Client: How can a small protein grip a site where greasy side chains lie among charged ones? My target is the IclR-ED domain of the p-hydroxybenzoate hydroxylase transcriptional activator from Acinetobacter baylyi.

Target: LPKVAQSFLNLLCAQTSLTFSIVVLDEHEVVPVARSYLPQQDNLRVSPYGMHLGNRLPAHATSTGKVLLSVLDREVQIEWIEKYGLKRLTPYTITDEHTFLETLDAVRQSDYCLSTEEHELGLIAIAVPVLNAQGLTIAALNCMSQTNRVQPQYLIDQVLPLLRNTANELRNLV

Starting minibinder: HETMDEALERRLPESPAYNRPLQALLDARDNPDTSPADMQRAMADFLLEGLRIEQEVEAEEAAASS

Folding the sequences together gives this model.
């Protein structure tokens, strides 16, 4: 999956100048296993936020984590929250169990998640599920940027269709 | 005395060609009762082990090229 996805990620990066990754859920954390490279970062010397392969981020505060949790059975979601908690990382982190479960329901219904500043102030991300041939979610495909560079509506209107098309093409290859 | 087959079985989990997460992923794929959580865990285990192996190979190749 990561090697096959690499050319798709780089194409998305070339089209948008944004950073893309494939992410998996490992217990309470999400971990990128493939990522694009942003050629325009030479002037800023800024690493993609949370995009280093193998880096670990708290799942509940990420768009990818909410996508991956959203497809689990409700009892598994409740057990997950009880086991790992919903630690506050910013003023915007969802820490209420009822609110978090409602968020997961909305993500499952829409098949995408937009997360604004929940893990780190200034970061915004959008993610979609990657399905296998059997229709089960196996990973998440995301785009991450900064709130001062992109508007949420741009991610929904312009980037989300690209993410959905790419996830569909990856499904044919896994 | 340990046979050659037994020695090989003890060493295969350390080989790039033999991978317990790969077998678990294949078993999950073939089981029609696999839950969404179990499928994600099997895929994550496989991909994370693959990433770890790739990073080890890259480090070994860099050292050999210096």
């Amino acid at each position: 999956l990561p090697k096959v996805a690499q050319s798709f990620l780089n194409l998305l990066c070339a089209q948008t100048s944004l950073t893309f990754s494939i992410v998996v859920l490992d217990e309470h954390e999400v971990v990128p296993v493939a990522r694009s490279y942003l050629p325009q970062q030479d002037n800023l010397r800024v690493s993609p936020y949370g995009m280093h392969l193998g880096n670990r981020l708290p799942a509940h505060a990420t768009s990818t984590g909410k996508v991956l949790l959203s497809v689990l059975d409700r009892e598994v979601q409740i057990e997950w929250i009880e086991k790992y908690g919903l630690k506050r990382l910013t003023p915007y982190t969802i820490t209420d169990e009822h609110t978090f479960l409602e968020t997961l329901d909305a993500v499952r219904q829409s098949d995408y998640c937009l997360s604004t500043e929940e893990h780190e102030l200034g970061l915004i991300a959008i993610a979609v599920p990657v399905l296998n041939a059997q229709g089960l979610t196996i990973a998440a495909l995301n785009c991450m940027s900064q709130t001062n560079r992109v508007q949420p509506q741009y991610l929904i209107d312009q980037v989300l269709p690209l993410l959905r098309n790419t996830a569909n093409e990856l499904r044919n290859l896994v | 005395h340990e046979t050659m087959d037994e020695a090989l079985e003890r060493r295969l989990p350390e080989s790039p060609a033999y991978n317990r997460p790969l077998q678990a992923l294949l078993d999950a794929r073939d089981n029609p009762d696999t839950s969404p959580a179990d499928m994600q865990r099997a895929m994550a285990d496989f991909l994370l082990e693959g990433l770890r192996i790739e990073q080890e190979v890259e480090a070994e190749e860099a050292a050999a090229s210096s």

Consultant: It must cover hydrocarbon without stranding polar groups away from water. Initially, its third helix does the gripping. All structures and outcomes here are computed, not measured.

Client: Will changing the binder's alanine 7 to valine, leucine 25 to valine and serine 65 to alanine strengthen engagement?

Consultant: No, predicted binding is about as strong. None of these positions steadily touches the target before or after. The start remains our reference, the best design so far.

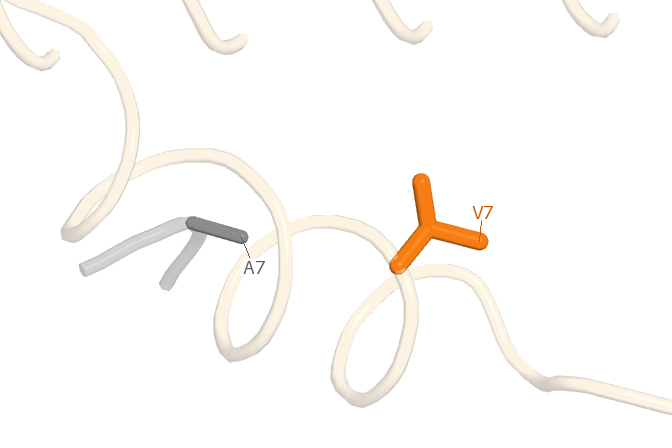
Alanine 7 to valine, with no target residue nearby; close-ups show old side chains gray, new ones orange and target residues blue. Only one of the repeated predictions is pictured each time, with dashes for its possible hydrogen bonds; the text goes by what most predictions agree on, which may be fewer bonds.

Client: Do asparagine 19 to histidine, alanine 44 to serine and glutamine 55 to glutamate weaken the interaction?

Consultant: Yes, the predicted interaction weakens. Ser44 keeps target Val24 and hydrogen-bonds to target Leu25's backbone, perhaps without repaying the cost of burying a hydroxyl. Binder Arg11 also approaches the target's like-charged Lys3.

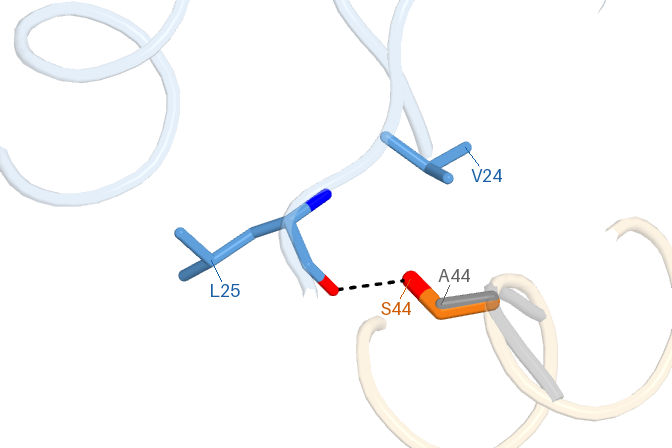
Alanine 44 to serine, beside target Val24 and Leu25.

Client: I'm curious whether methionine 4 to glutamate, leucine 25 to valine and phenylalanine 46 to tryptophan hold the target more firmly.

Consultant: Yes, more firmly as modelled, and this becomes the reference. Val25 and Trp46 both gain contact with target Val174; Glu4 makes none. Val25 brings no gain in the first candidate, so the larger tryptophan ring may complete this patch.

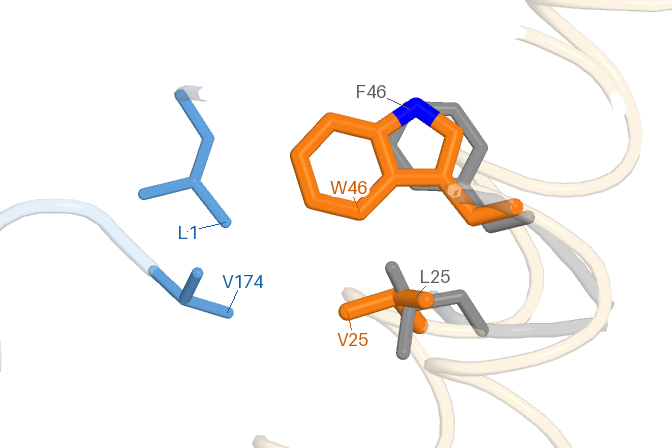
Phenylalanine 46 to tryptophan and leucine 25 to valine, with target Leu1 and Val174.

Client: Summarise the consequence of alanine 37 to tyrosine, tryptophan 46 to tyrosine and leucine 47 to tyrosine.

Consultant: Greatly reduced predicted binding. Tyr37 and Tyr47 add packing, but Tyr46 loses target Val174, and binder Glu9 loses its salt bridge to target Lys3.

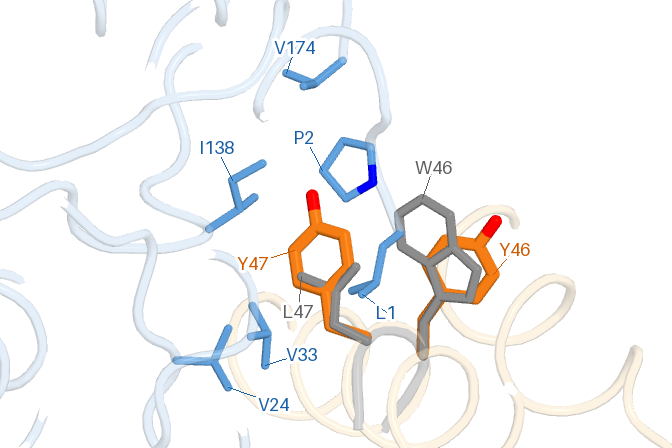
Leucine 47 and tryptophan 46 to tyrosine, with target Val24, Val33 and Val174.

Client: Which way do alanine 7 to valine, glutamate 54 to arginine and glutamate 61 to phenylalanine push binding?

Consultant: Upward in the prediction, so all three carry forward. None steadily touches the target, and contacts don't explain the gain.

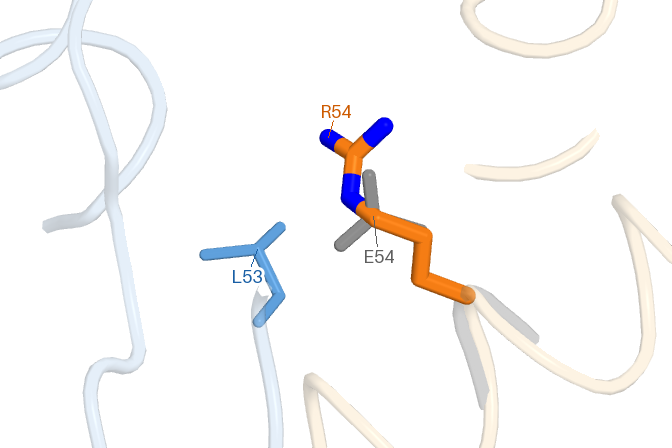
Glutamate 54 to arginine, near target Leu53.

Client: Will methionine 39 to valine, glutamine 40 to methionine and methionine 43 to tryptophan strengthen engagement?

Consultant: No, weaker binding is expected. Met40 and Trp43 add packing, but Gln40's hydrogen bond to target Leu68's backbone disappears, and the shorter Val39 misses target Ile138.

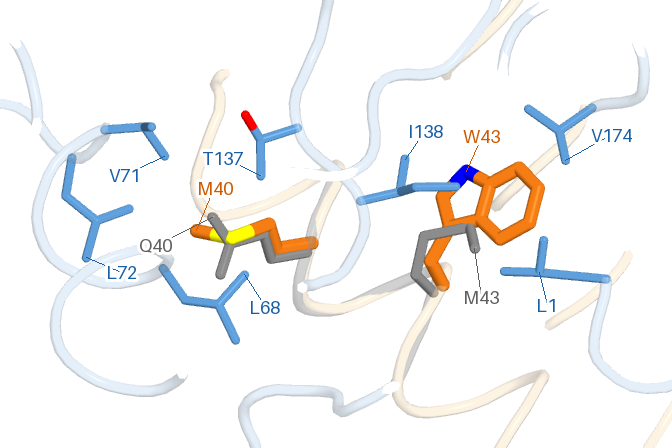
Glutamine 40 to methionine and methionine 43 to tryptophan, with target Leu68 and Ile138.

Client: Do asparagine 31 to glycine, methionine 43 to glutamine and alanine 44 to serine loosen the interaction?

Consultant: Yes, as modelled. Gln43 keeps target Ile138 but loses Val174. Two polar replacements probably suit this greasy surface poorly.

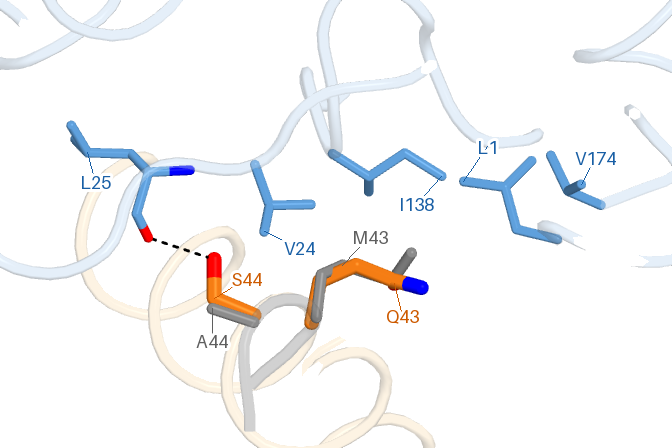
Alanine 44 to serine and methionine 43 to glutamine, with target Val24 and Ile138.

Client: Is the hold firmer with threonine 34 to serine, methionine 43 to phenylalanine and aspartate 45 to glutamate?

Consultant: No, it is predicted to be far looser. Ser34, lacking threonine's methyl, loses target Leu136. Phe43 loses target Val174, suggesting that a rigid ring fits less well than flexible methionine.

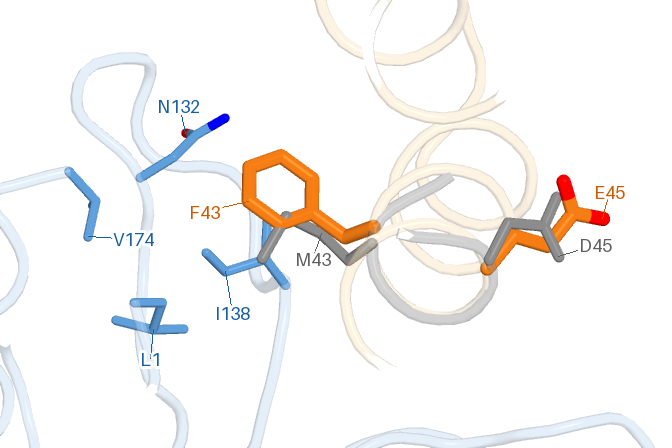
Methionine 43 to phenylalanine and aspartate 45 to glutamate, with target Ile138 and Val174.

Client: Sum up valine 7 to arginine, tryptophan 46 to phenylalanine and glutamine 55 to arginine.

Consultant: Sharply reduced computed binding. The reference's Trp46 touches target Leu1 and Val174, but this candidate cannot be placed reliably, so its contacts are unknown.

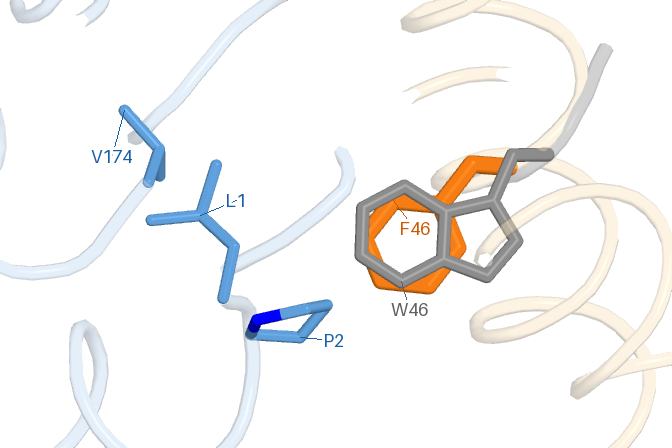
Tryptophan 46 to phenylalanine, with target Leu1, Pro2 and Val174.

Client: Where do aspartate 5 to glutamate, glutamate 9 to leucine and methionine 43 to glutamine send binding?

Consultant: Downward, by prediction. Glu5 takes over Glu9's salt bridge to target Lys3, while Gln43 again loses target Val174, the likelier cause.

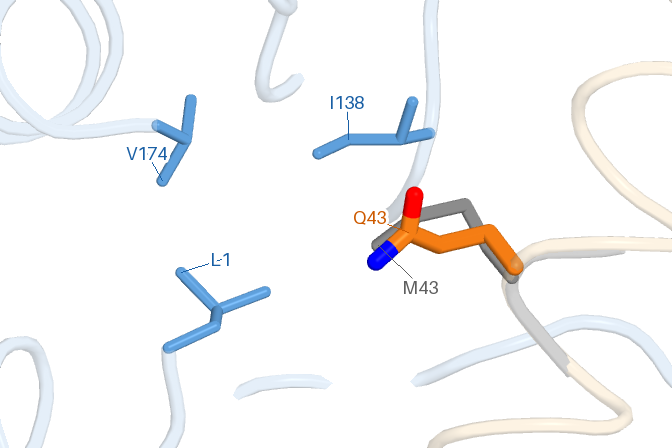
Methionine 43 to glutamine, with target Ile138 and Val174.

Client: Will arginine 29 to tyrosine, methionine 43 to valine and leucine 47 to methionine engage the target more strongly?

Consultant: No, less strongly as modelled. Tyr29 adds hydrogen bonds to the target's backbone, but binder positions 25 and 43 lose target Val174, which may outweigh them.

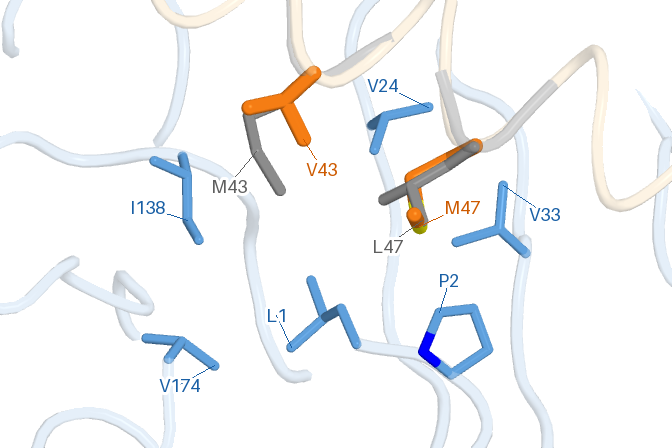
Leucine 47 to methionine and methionine 43 to valine, with target Val33, Ile138 and Val174.

Client: Do asparagine 19 to glutamine, aspartate 27 to arginine and glutamine 55 to leucine weaken the interaction?

Consultant: No, it is predicted to tighten slightly, making this the reference. None makes steady contact, though binder Leu51 now reaches target Val33, a possible indirect benefit.

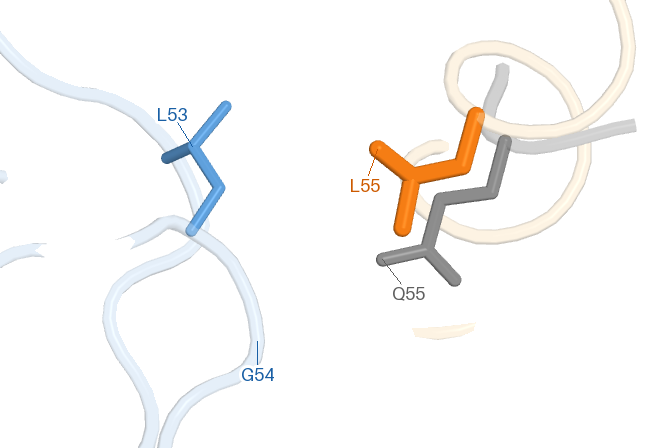
Glutamine 55 to leucine, near target Leu53 and Gly54.

Client: I wonder whether alanine 17 to isoleucine, valine 25 to alanine and tryptophan 46 to phenylalanine give a firmer hold.

Consultant: No, a far weaker one is expected. The smaller Ala25 and Phe46 both lose target Val174, apparently lacking the reach.

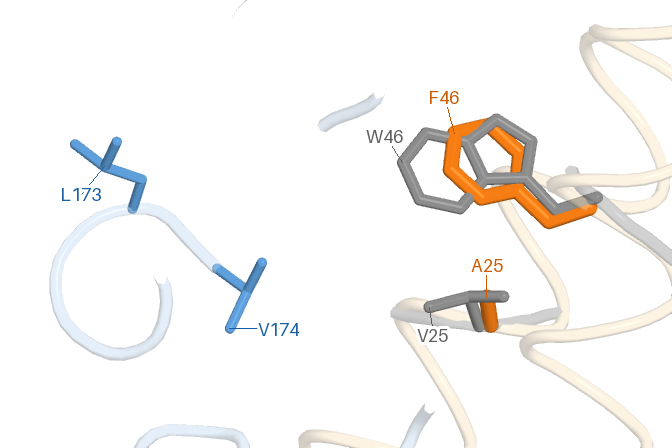
Tryptophan 46 to phenylalanine and valine 25 to alanine, with target Leu173 and Val174.

Client: What follows from valine 25 to leucine, methionine 39 to leucine and alanine 44 to leucine?

Consultant: Reduced predicted binding. Leu25 keeps target Val174, but Leu39 loses target Ile138. Leu44 extends to target Asp26, possibly crowding a spot that suits alanine.

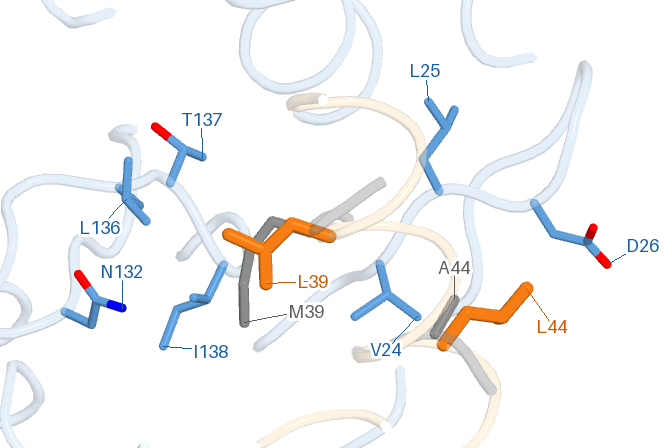
Methionine 39 and alanine 44 to leucine, with target Val24, Asp26 and Ile138.

Client: In which direction do asparagine 31 to glycine, methionine 39 to leucine and glutamate 49 to alanine push binding?

Consultant: Nowhere much in the prediction, so the reference stands. Here Leu39 keeps both of methionine's partners, target Leu136 and Ile138, suggesting leucine itself is tolerable.

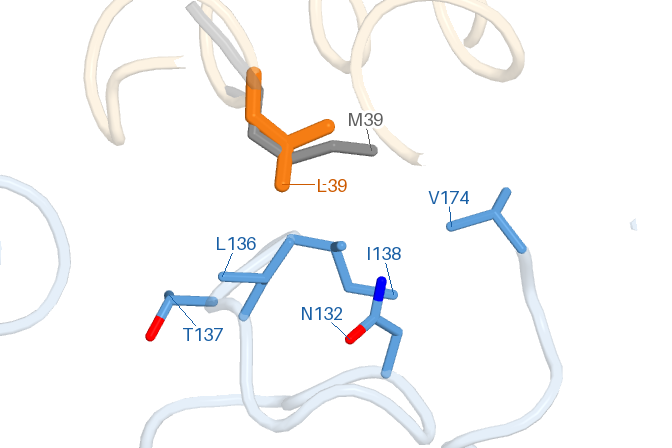
Methionine 39 to leucine, with target Leu136 and Ile138.

Client: Will valine 7 to arginine, serine 35 to aspartate and alanine 44 to serine strengthen engagement?

Consultant: No, computed binding falls. Asp35 sits near target Asp73, inviting repulsion, and Ser44's hydrogen bond to the target's backbone again accompanies a loss.

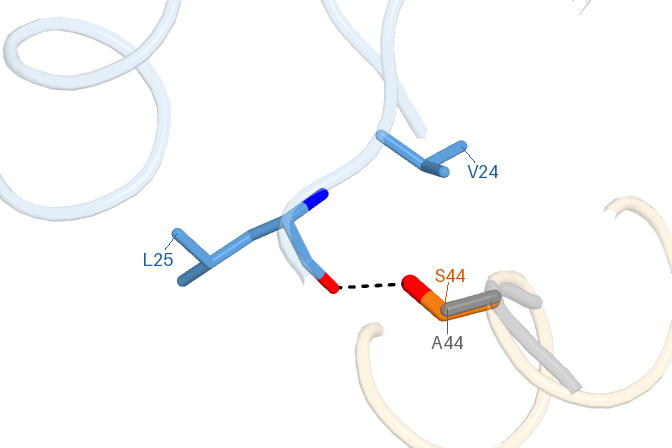
Alanine 44 to serine, with target Val24 and Leu25.

Client: Do alanine 37 to methionine, methionine 43 to glutamate and leucine 47 to aspartate weaken the interaction?

Consultant: Yes, severely in the prediction, with no dependable placement. Acids replace side chains that cover target Ile138, Val174 and Val33, where burying charge is probably costly.

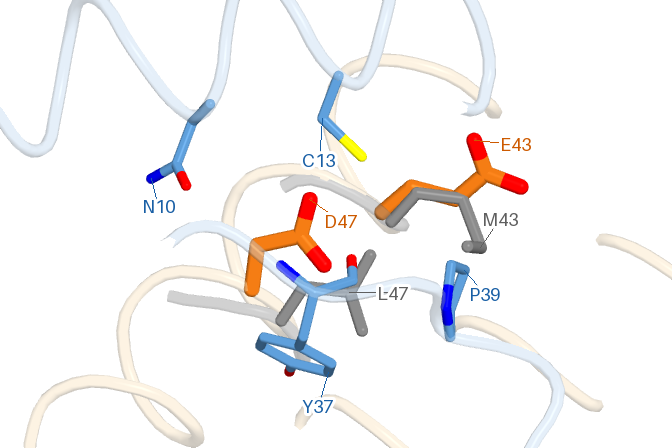
Leucine 47 to aspartate and methionine 43 to glutamate, with the old binder overlaid on the new pose near target Asn10, Cys13, Tyr37 and Pro39.

Client: Is the target held more firmly with valine 25 to phenylalanine, threonine 34 to tryptophan and alanine 37 to arginine?

Consultant: No, far less firmly as modelled. Arg37 gains a salt bridge to target Glu79, but Phe25 loses target Val174 and Trp34 loses target Leu136. Both rings may be too bulky.

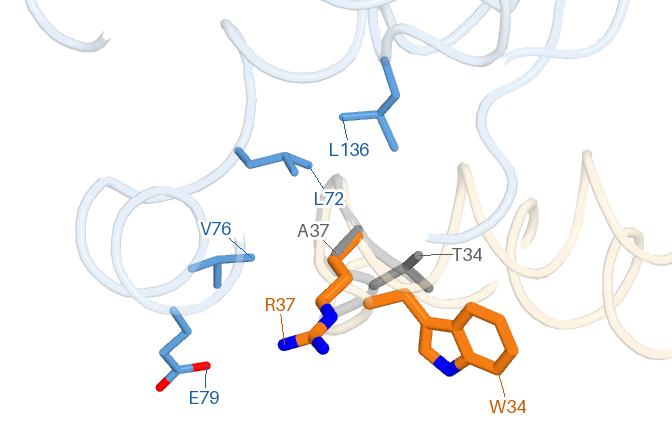
Alanine 37 to arginine and threonine 34 to tryptophan, with target Glu79 and Leu136.

Client: Summarise methionine 43 to phenylalanine, tryptophan 46 to phenylalanine and leucine 48 to serine.

Consultant: Greatly reduced predicted binding. Neither phenylalanine holds target Val174, and small, polar Ser48 gives up leucine's packing against target Val24, Asp26 and Val31.

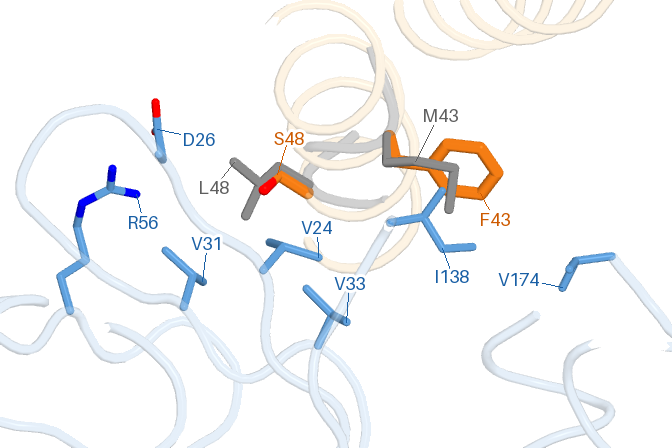
Leucine 48 to serine and methionine 43 to phenylalanine, with target Val24, Val31 and Ile138.

Client: Which design comes out best overall?

Consultant: The reference that adds Gln19, Arg27 and Leu55 to the earlier Glu4, Val25, Trp46, Val7, Arg54 and Phe61. It is predicted to bind far better than the start, with a confidently modelled interface.

Final design: HETEDEVLERRLPESPAYQRPLQAVLRARDNPDTSPADMQRAMADWLLEGLRIRLEVEAEFAAASS

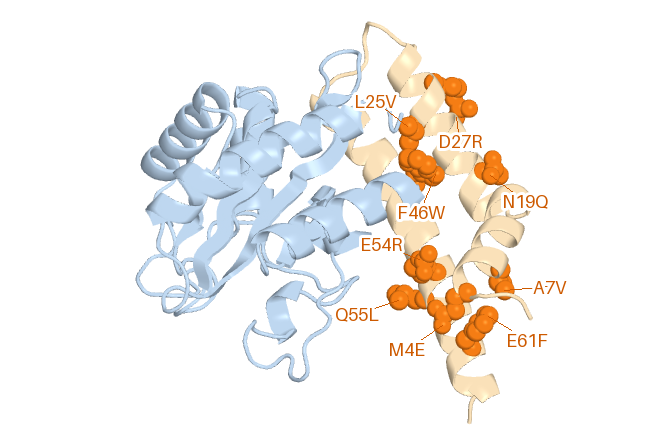
The final complex, with the target pale blue, the binder pale orange and changed side chains as orange spheres.

Client: What does this target want from a binder?

Consultant: The predictions favor a largely hydrophobic face on the third helix. That means methionine or leucine at 39 against target Leu136 and Ile138, flexible Met43 spanning target Ile138 and Val174, and small Ala44 on target Val24. Leucines at 47, 48 and 51 cover target Val24, Val31, Val33 and Leu53. Large Trp46 and compact Val25 join Arg29 around target Val174, while Thr34 rests on target Leu136.

The favored polar contacts are Gln40 to target Leu68's backbone, and salt bridges from Glu9 and Arg41 to target Lys3 and Asp26, respectively.

The predictions discourage replacing Met43, shrinking Trp46, putting polar groups at 44, 47 or 48, and adding rings at 25 or 34. Because the changes come in groups, each of these preferences is an inference.